The target is a DUF3263 domain-containing protein from Microbacterium, possibly a single domain of it.

Target sequence: MAELKAPALLDFEARWGHHTGAKELAIMDDLDMRPARYYQLLTRAARSLDGIAHDPMTCRRVRDETATAA

Starting nanobody (VHH), numbered sequentially like the target: EVQLQESGGGLVQAGGSLRLSCAASGRTFSIDIMGWFRQAPGKEREFVAEITWSDGSTYYADSVKGRFTISRDNAKNTVYLQMNSLKPEDTAVYYCAALDSDGRQGLYWGQGTQVTVSS

Every structure and outcome here is predicted, and none rests on measured binding.

## Mutant 1

With p.Ala97Arg, the binder comes out far behind the starting design in the prediction. Ala97, in CDR3, grazes the target's Leu49, whereas the mutant cannot be placed on the target with confidence. A long, charged side chain probably fits poorly beside that leucine.

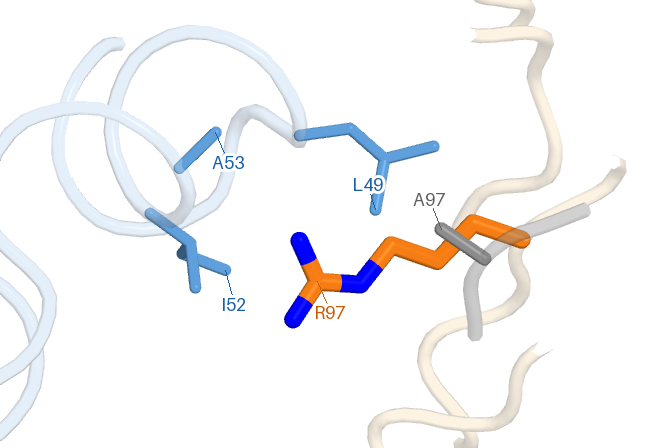
Close-up of p.Ala97Arg with target Leu49, Ile52 and Ala53, showing the old side chain in gray, the new in orange and target residues in blue. Here and below, any dashes link polar atoms that lie close in one sampled model; the discussion ignores those that don't recur across predictions.

## Mutant 2

The prediction puts p.Met34Tyr behind the starting design. Met34, in CDR1, only brushes target Leu49, yet tyrosine leaves no reliable binding pose. This position usually points into a nanobody's core, so the ring may disturb the loop's support.

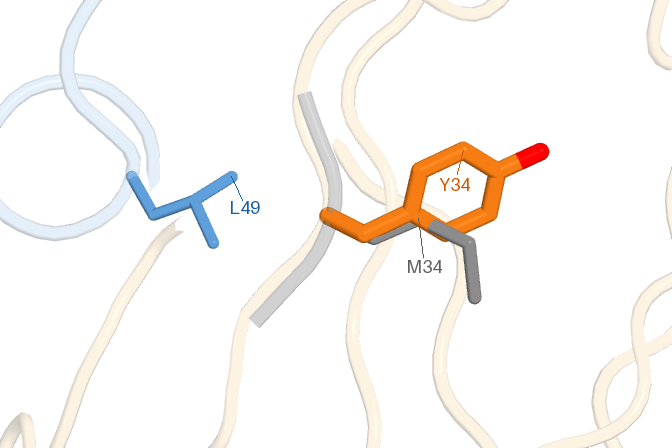
p.Met34Tyr, overlaid on the earlier pose, with target Leu49.

## Mutant 3

Together, p.Asp32Gln/p.Glu50Asp/p.Leu107Asn come out far behind in the prediction. The binder's Asp32 only skims target Arg47, but Glu50 in CDR2 rests against target Leu49 and hydrogen-bonds to its backbone. Leu107 in CDR3 covers target Leu49, Ile52 and Ala53.

No dependable pose remains. Shortening the glutamate or making the leucine polar could each be costly, but their effects cannot be separated here.

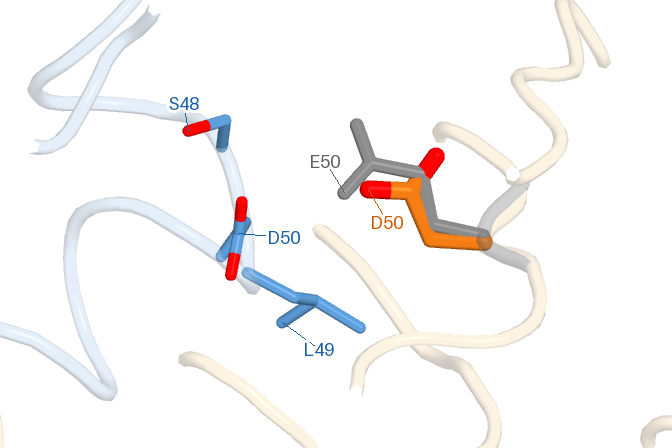
p.Glu50Asp, overlaid on the earlier pose, with target Ser48, Leu49 and Asp50.

## Mutant 4

On its own, p.Glu50Leu falls far behind in the prediction, and its placement is uncertain. A leucine side chain can make hydrophobic contact with target Leu49 but cannot hydrogen-bond to its backbone, which suggests that glutamate's polar tip matters.

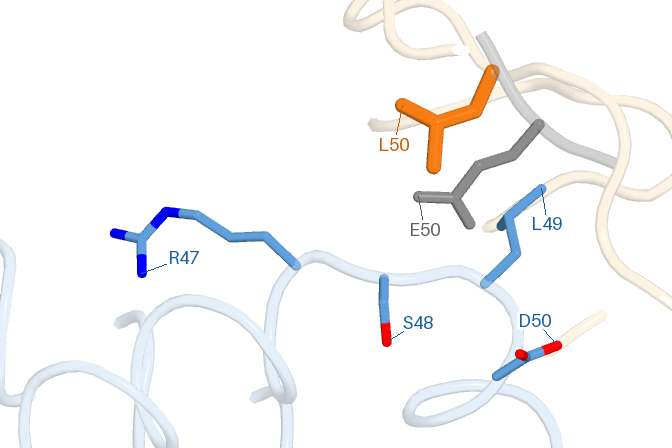
p.Glu50Leu with target Arg47, Ser48, Leu49 and Asp50.

## Mutant 5

For p.Glu50Ile, the prediction is also far behind the starting design. Isoleucine offers a different hydrophobic shape, again without a convincing pose. The shared loss of the hydrogen-bonding carboxylate is a plausible explanation for both results.

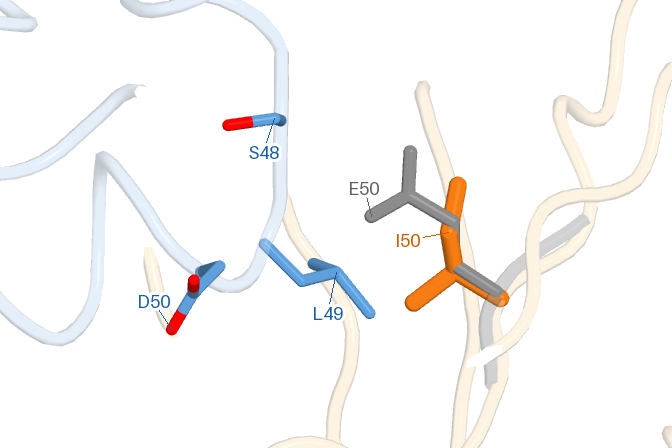
p.Glu50Ile, overlaid on the earlier pose, with target Ser48, Leu49 and Asp50.

## Mutant 6

The mutation p.Leu107Met comes out behind in the prediction. Leucine's fit against target Leu49, Ile52 and Ala53 gives way to an uncertain pose. Methionine is also hydrophobic, so this patch may prefer a compact, branched side chain to a flexible one.

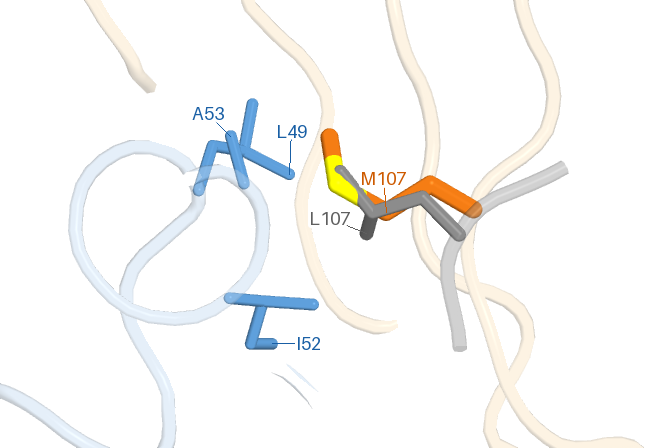
p.Leu107Met with target Leu49, Ile52 and Ala53.

## Mutant 7

Combining p.Ile33Val/p.Glu50Trp/p.Gln105Trp leaves the binder far behind in the prediction. Ile33, in CDR1, lies against target Arg47 and Leu49, while Gln105 in CDR3 has no stable partner. The mutant has no trustworthy pose. Losing Glu50 is a reasonable suspect given the single substitutions, though the other mutations may contribute.

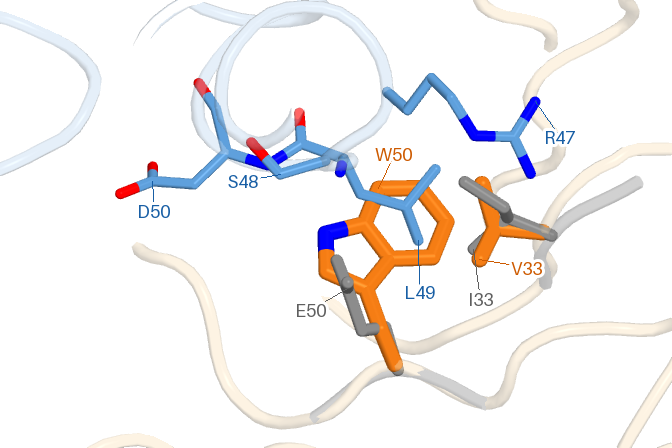
p.Glu50Trp and p.Ile33Val, overlaid on the earlier pose, with target Arg47, Ser48, Leu49 and Asp50.

## Mutant 8

In the prediction, p.Phe29Ser/p.Asp102Asn/p.Arg104Pro comes out behind. The binder's Phe29 and Asp102 make no lasting target contact. Arg104, in CDR3, has a backbone hydrogen bond with target Arg60 but also brings two positive charges close together. Proline removes that charge and constrains the loop. The mutant's pose is unresolved, and no single mutation can be blamed.

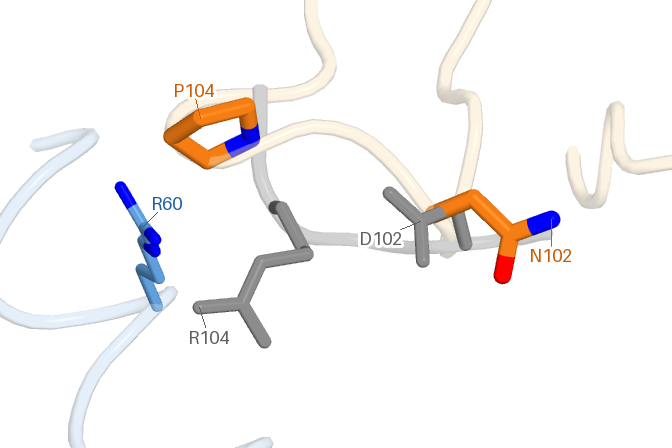
p.Arg104Pro and p.Asp102Asn, overlaid on the earlier pose, with target Arg60.

## Mutant 9

With p.Tyr59Leu, the design lands behind in the prediction, so the starting sequence remains the running best. Tyr59, in CDR2, lightly touches target Lys5 and Arg44, and leucine yields no secure pose. An aromatic ring may suit these positively charged neighbors better than an aliphatic chain.

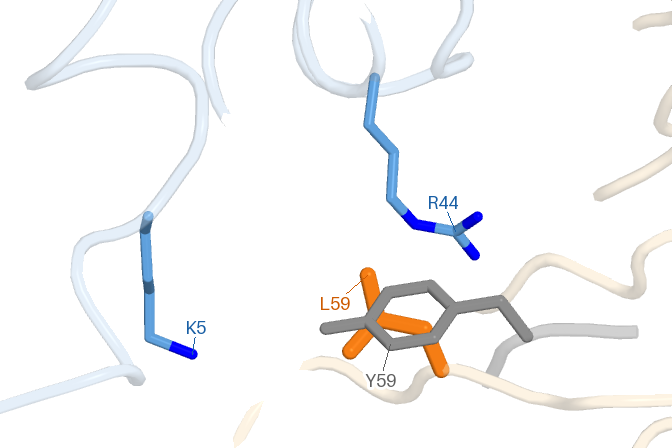
p.Tyr59Leu with target Lys5 and Arg44.

## Mutant 10

The mutation p.Leu99His comes out far ahead in the prediction and becomes the running best. This CDR3 position lies against target Ile52 both before and after, so the contacts do not explain the gain. Histidine can both pack and hydrogen-bond, which might suit a spot near Ile52 and the target's Arg63.

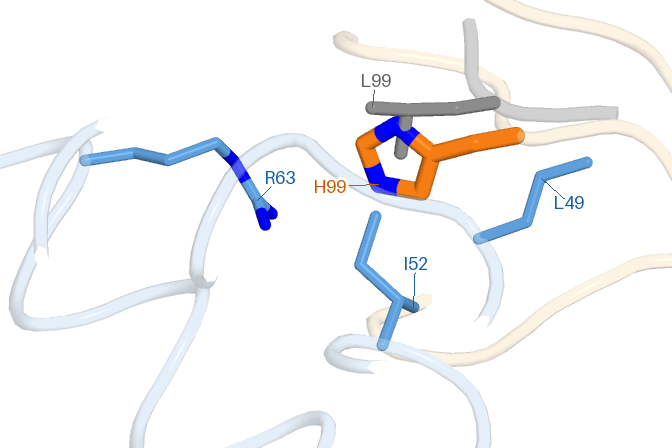
p.Leu99His with target Leu49, Ile52 and Arg63.

## Mutant 11

Tried with His99 in place, p.Leu107Met comes out behind the running best in the prediction. This time methionine keeps leucine's partners, target Leu49, Ile52 and Ala53. Touching the same residues need not mean fitting them equally well, and two backgrounds now favor leucine.

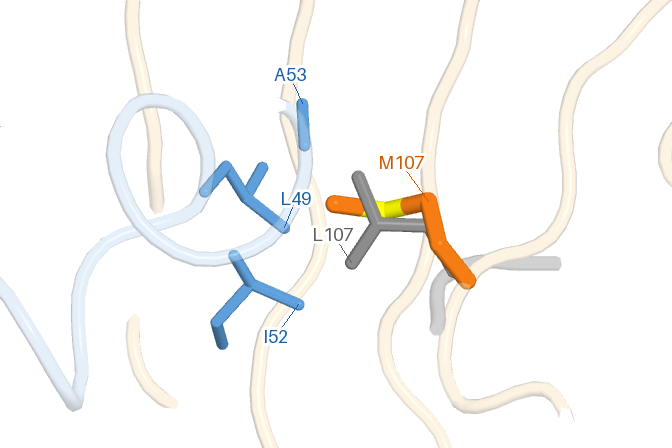
p.Leu107Met with target Leu49, Ile52 and Ala53.

## Mutant 12

The prediction places p.Ile33Ala ahead, and it joins His99 in the running best. Just before this mutation, Ile33 rests only on target Leu49, and alanine keeps that contact. Elsewhere, the binder's Glu50 gains a salt bridge to target Arg44, and Tyr59 settles against the same arginine. The smaller side chain may let CDR2 sit closer to the target.

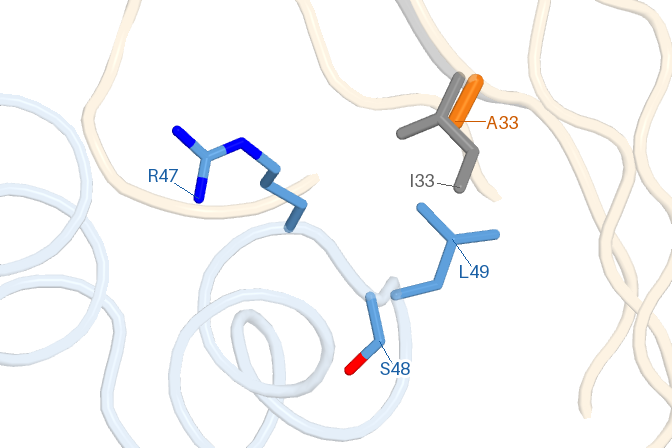
p.Ile33Ala with target Arg47, Ser48 and Leu49.

## Mutant 13

With p.Gln105Asn, the design comes out about level in the prediction, and the mutation is not kept. In the running best, Gln105 grazes target Ile52, Pro56, Met57 and Arg60. The shorter asparagine sits more snugly against the last three and hydrogen-bonds to Arg60. Better-looking contacts do not guarantee a predicted gain.

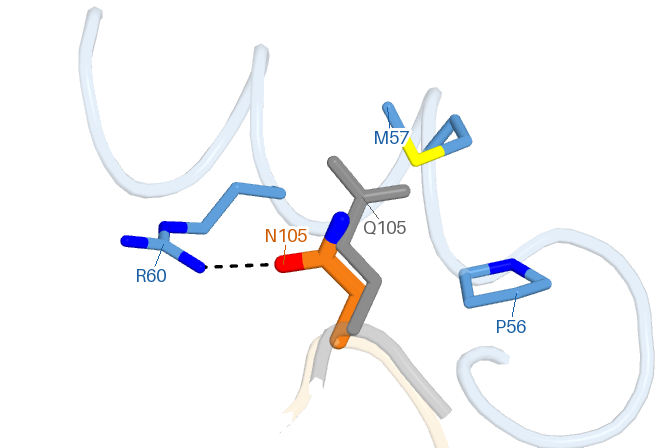
p.Gln105Asn with target Pro56, Met57 and Arg60.

## Mutant 14

Behind the running best is where the prediction leaves p.Ala97Gly. Both residues only brush target Leu49, but contacts shift elsewhere. The binder's framework Phe37 loses its packing against target Asp50, whose backbone gains a hydrogen bond from the binder's Glu50. Binder Lys65 also approaches the like-charged target Lys5.

Alanine's methyl group may help hold the binding face in shape, with glycine too small and arginine too large.

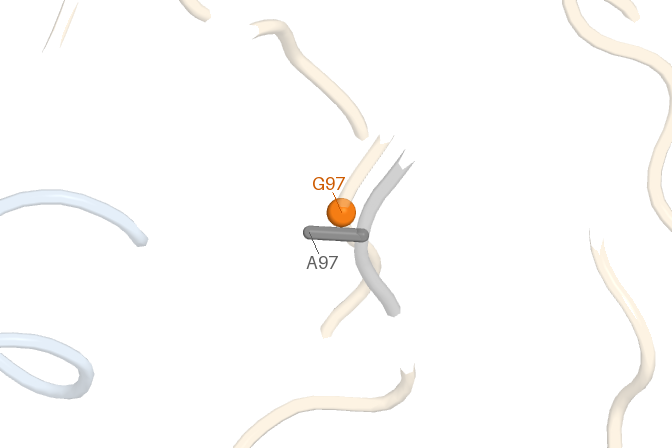
p.Ala97Gly, with no target residue close enough to be drawn.

## Mutant 15

The mutation p.Gly35Ser comes out far behind in the prediction. Gly35, in CDR1, just reaches target Leu49, and serine leaves no credible pose. Having no side chain here probably makes room for that leucine, so even a small polar addition may intrude.

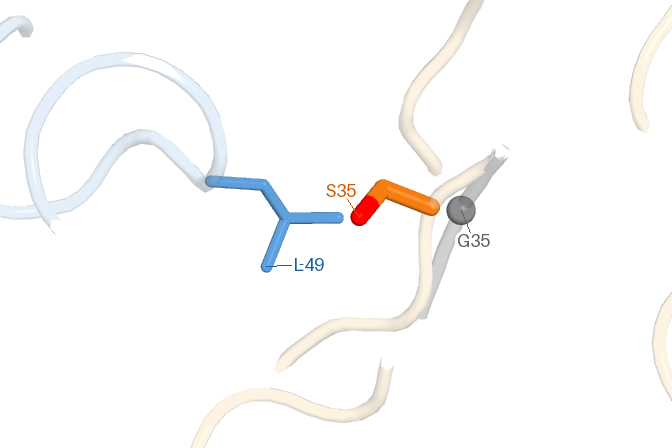
p.Gly35Ser, overlaid on the earlier pose, with target Leu49.

## Mutant 16

As a group, p.Ala33Pro/p.Met34Arg/p.Leu107Gln end up far behind in the prediction. All three original residues touch target Leu49, Met34 only lightly, and the mutant cannot be positioned reliably. Proline could distort CDR1, arginine could bury a charge, and glutamine puts a polar amide on the hydrophobic patch. Any of these might be responsible.

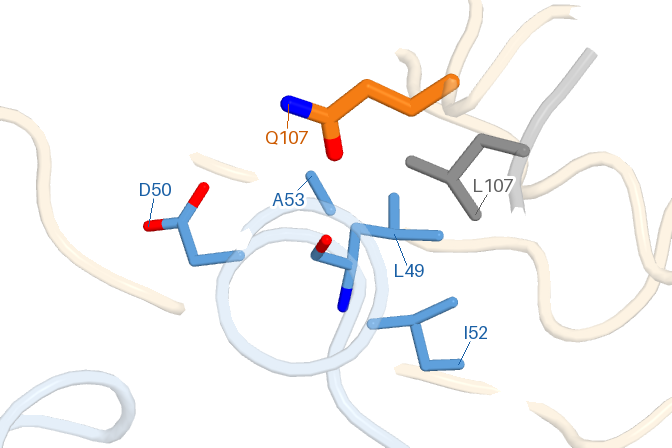
p.Leu107Gln with target Leu49, Asp50, Ile52 and Ala53.

## Mutant 17

The combination p.Trp53Arg/p.Arg104Pro/p.Gln105Asn comes out ahead in the prediction, and all three mutations are kept. Binder positions 53 (CDR2) and 104 have no persistent target contact before or after, Arg104 having already lost its early bond to Arg60. Asn105 again nestles against target Pro56, Met57 and Arg60, hydrogen-bonding to the last.

Asn105 alone comes out level, so the gain seems to need at least one companion. Proline might steady CDR3, but the contacts cannot settle this.

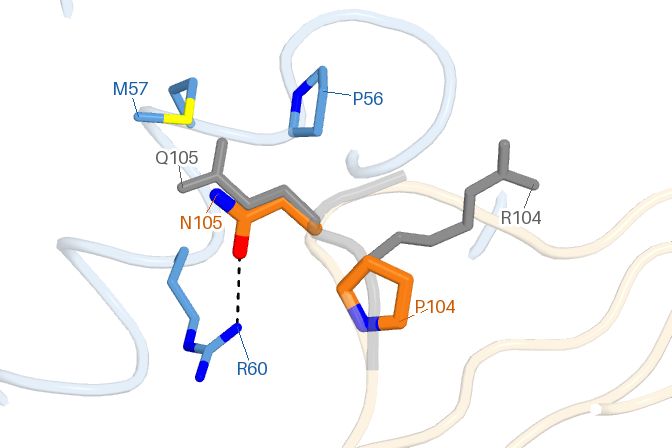
p.Gln105Asn and p.Arg104Pro with target Pro56, Met57 and Arg60.

## The final design and what the target favors

Mutant 17 is the overall best, far ahead of the start in the prediction and with a confidently modelled interface. It carries p.Ile33Ala/p.Trp53Arg/p.Leu99His/p.Arg104Pro/p.Gln105Asn.

Final sequence: EVQLQESGGGLVQAGGSLRLSCAASGRTFSIDAMGWFRQAPGKEREFVAEITRSDGSTYYADSVKGRFTISRDNAKNTVYLQMNSLKPEDTAVYYCAAHDSDGPNGLYWGQGTQVTVSS

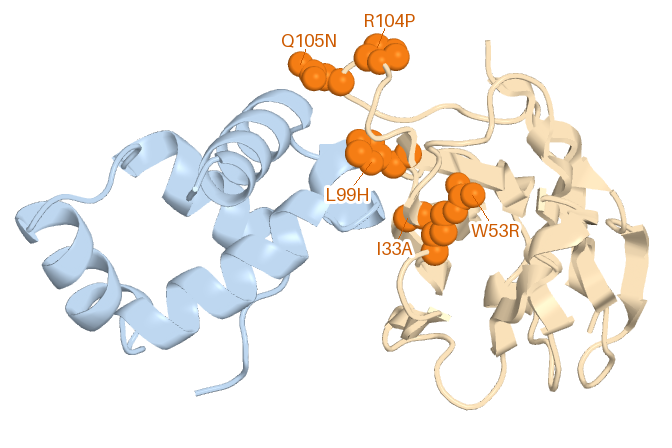
The final complex, with the target pale blue, the binder pale orange and side chains that differ from the start as orange spheres.

The predictions favor a close hydrophobic fit around the target's helical Leu49, Ile52 and Ala53. The binder's Leu107 covers all three, supported by aromatic framework residues: Phe37 on Leu49, Asp50 and Ala53, Phe47 on Asp50, and Trp109 on Ala53. Near Leu49, the binder does best with small residues, namely Ala33, Gly35 and Ala97.

Around this patch, the predictions favor polar partners. The binder's Glu50 hydrogen-bonds to the Leu49 backbone and forms a salt bridge with target Arg44, which Tyr59 also rests against. Binder Asp62 pairs with target Lys5. His99 lies on target Ile52 and, in the final model, hydrogen-bonds to Arg63. Asn105 engages target Pro56, Met57 and Arg60, though without a predicted gain of its own.

The predictions argue against hydrophobic replacements for the binder's Glu50, larger residues at 35 or 97, and glycine at 97. They also disfavor tyrosine at 34, leucine at 59 and even the conservative swap of Leu107 for methionine.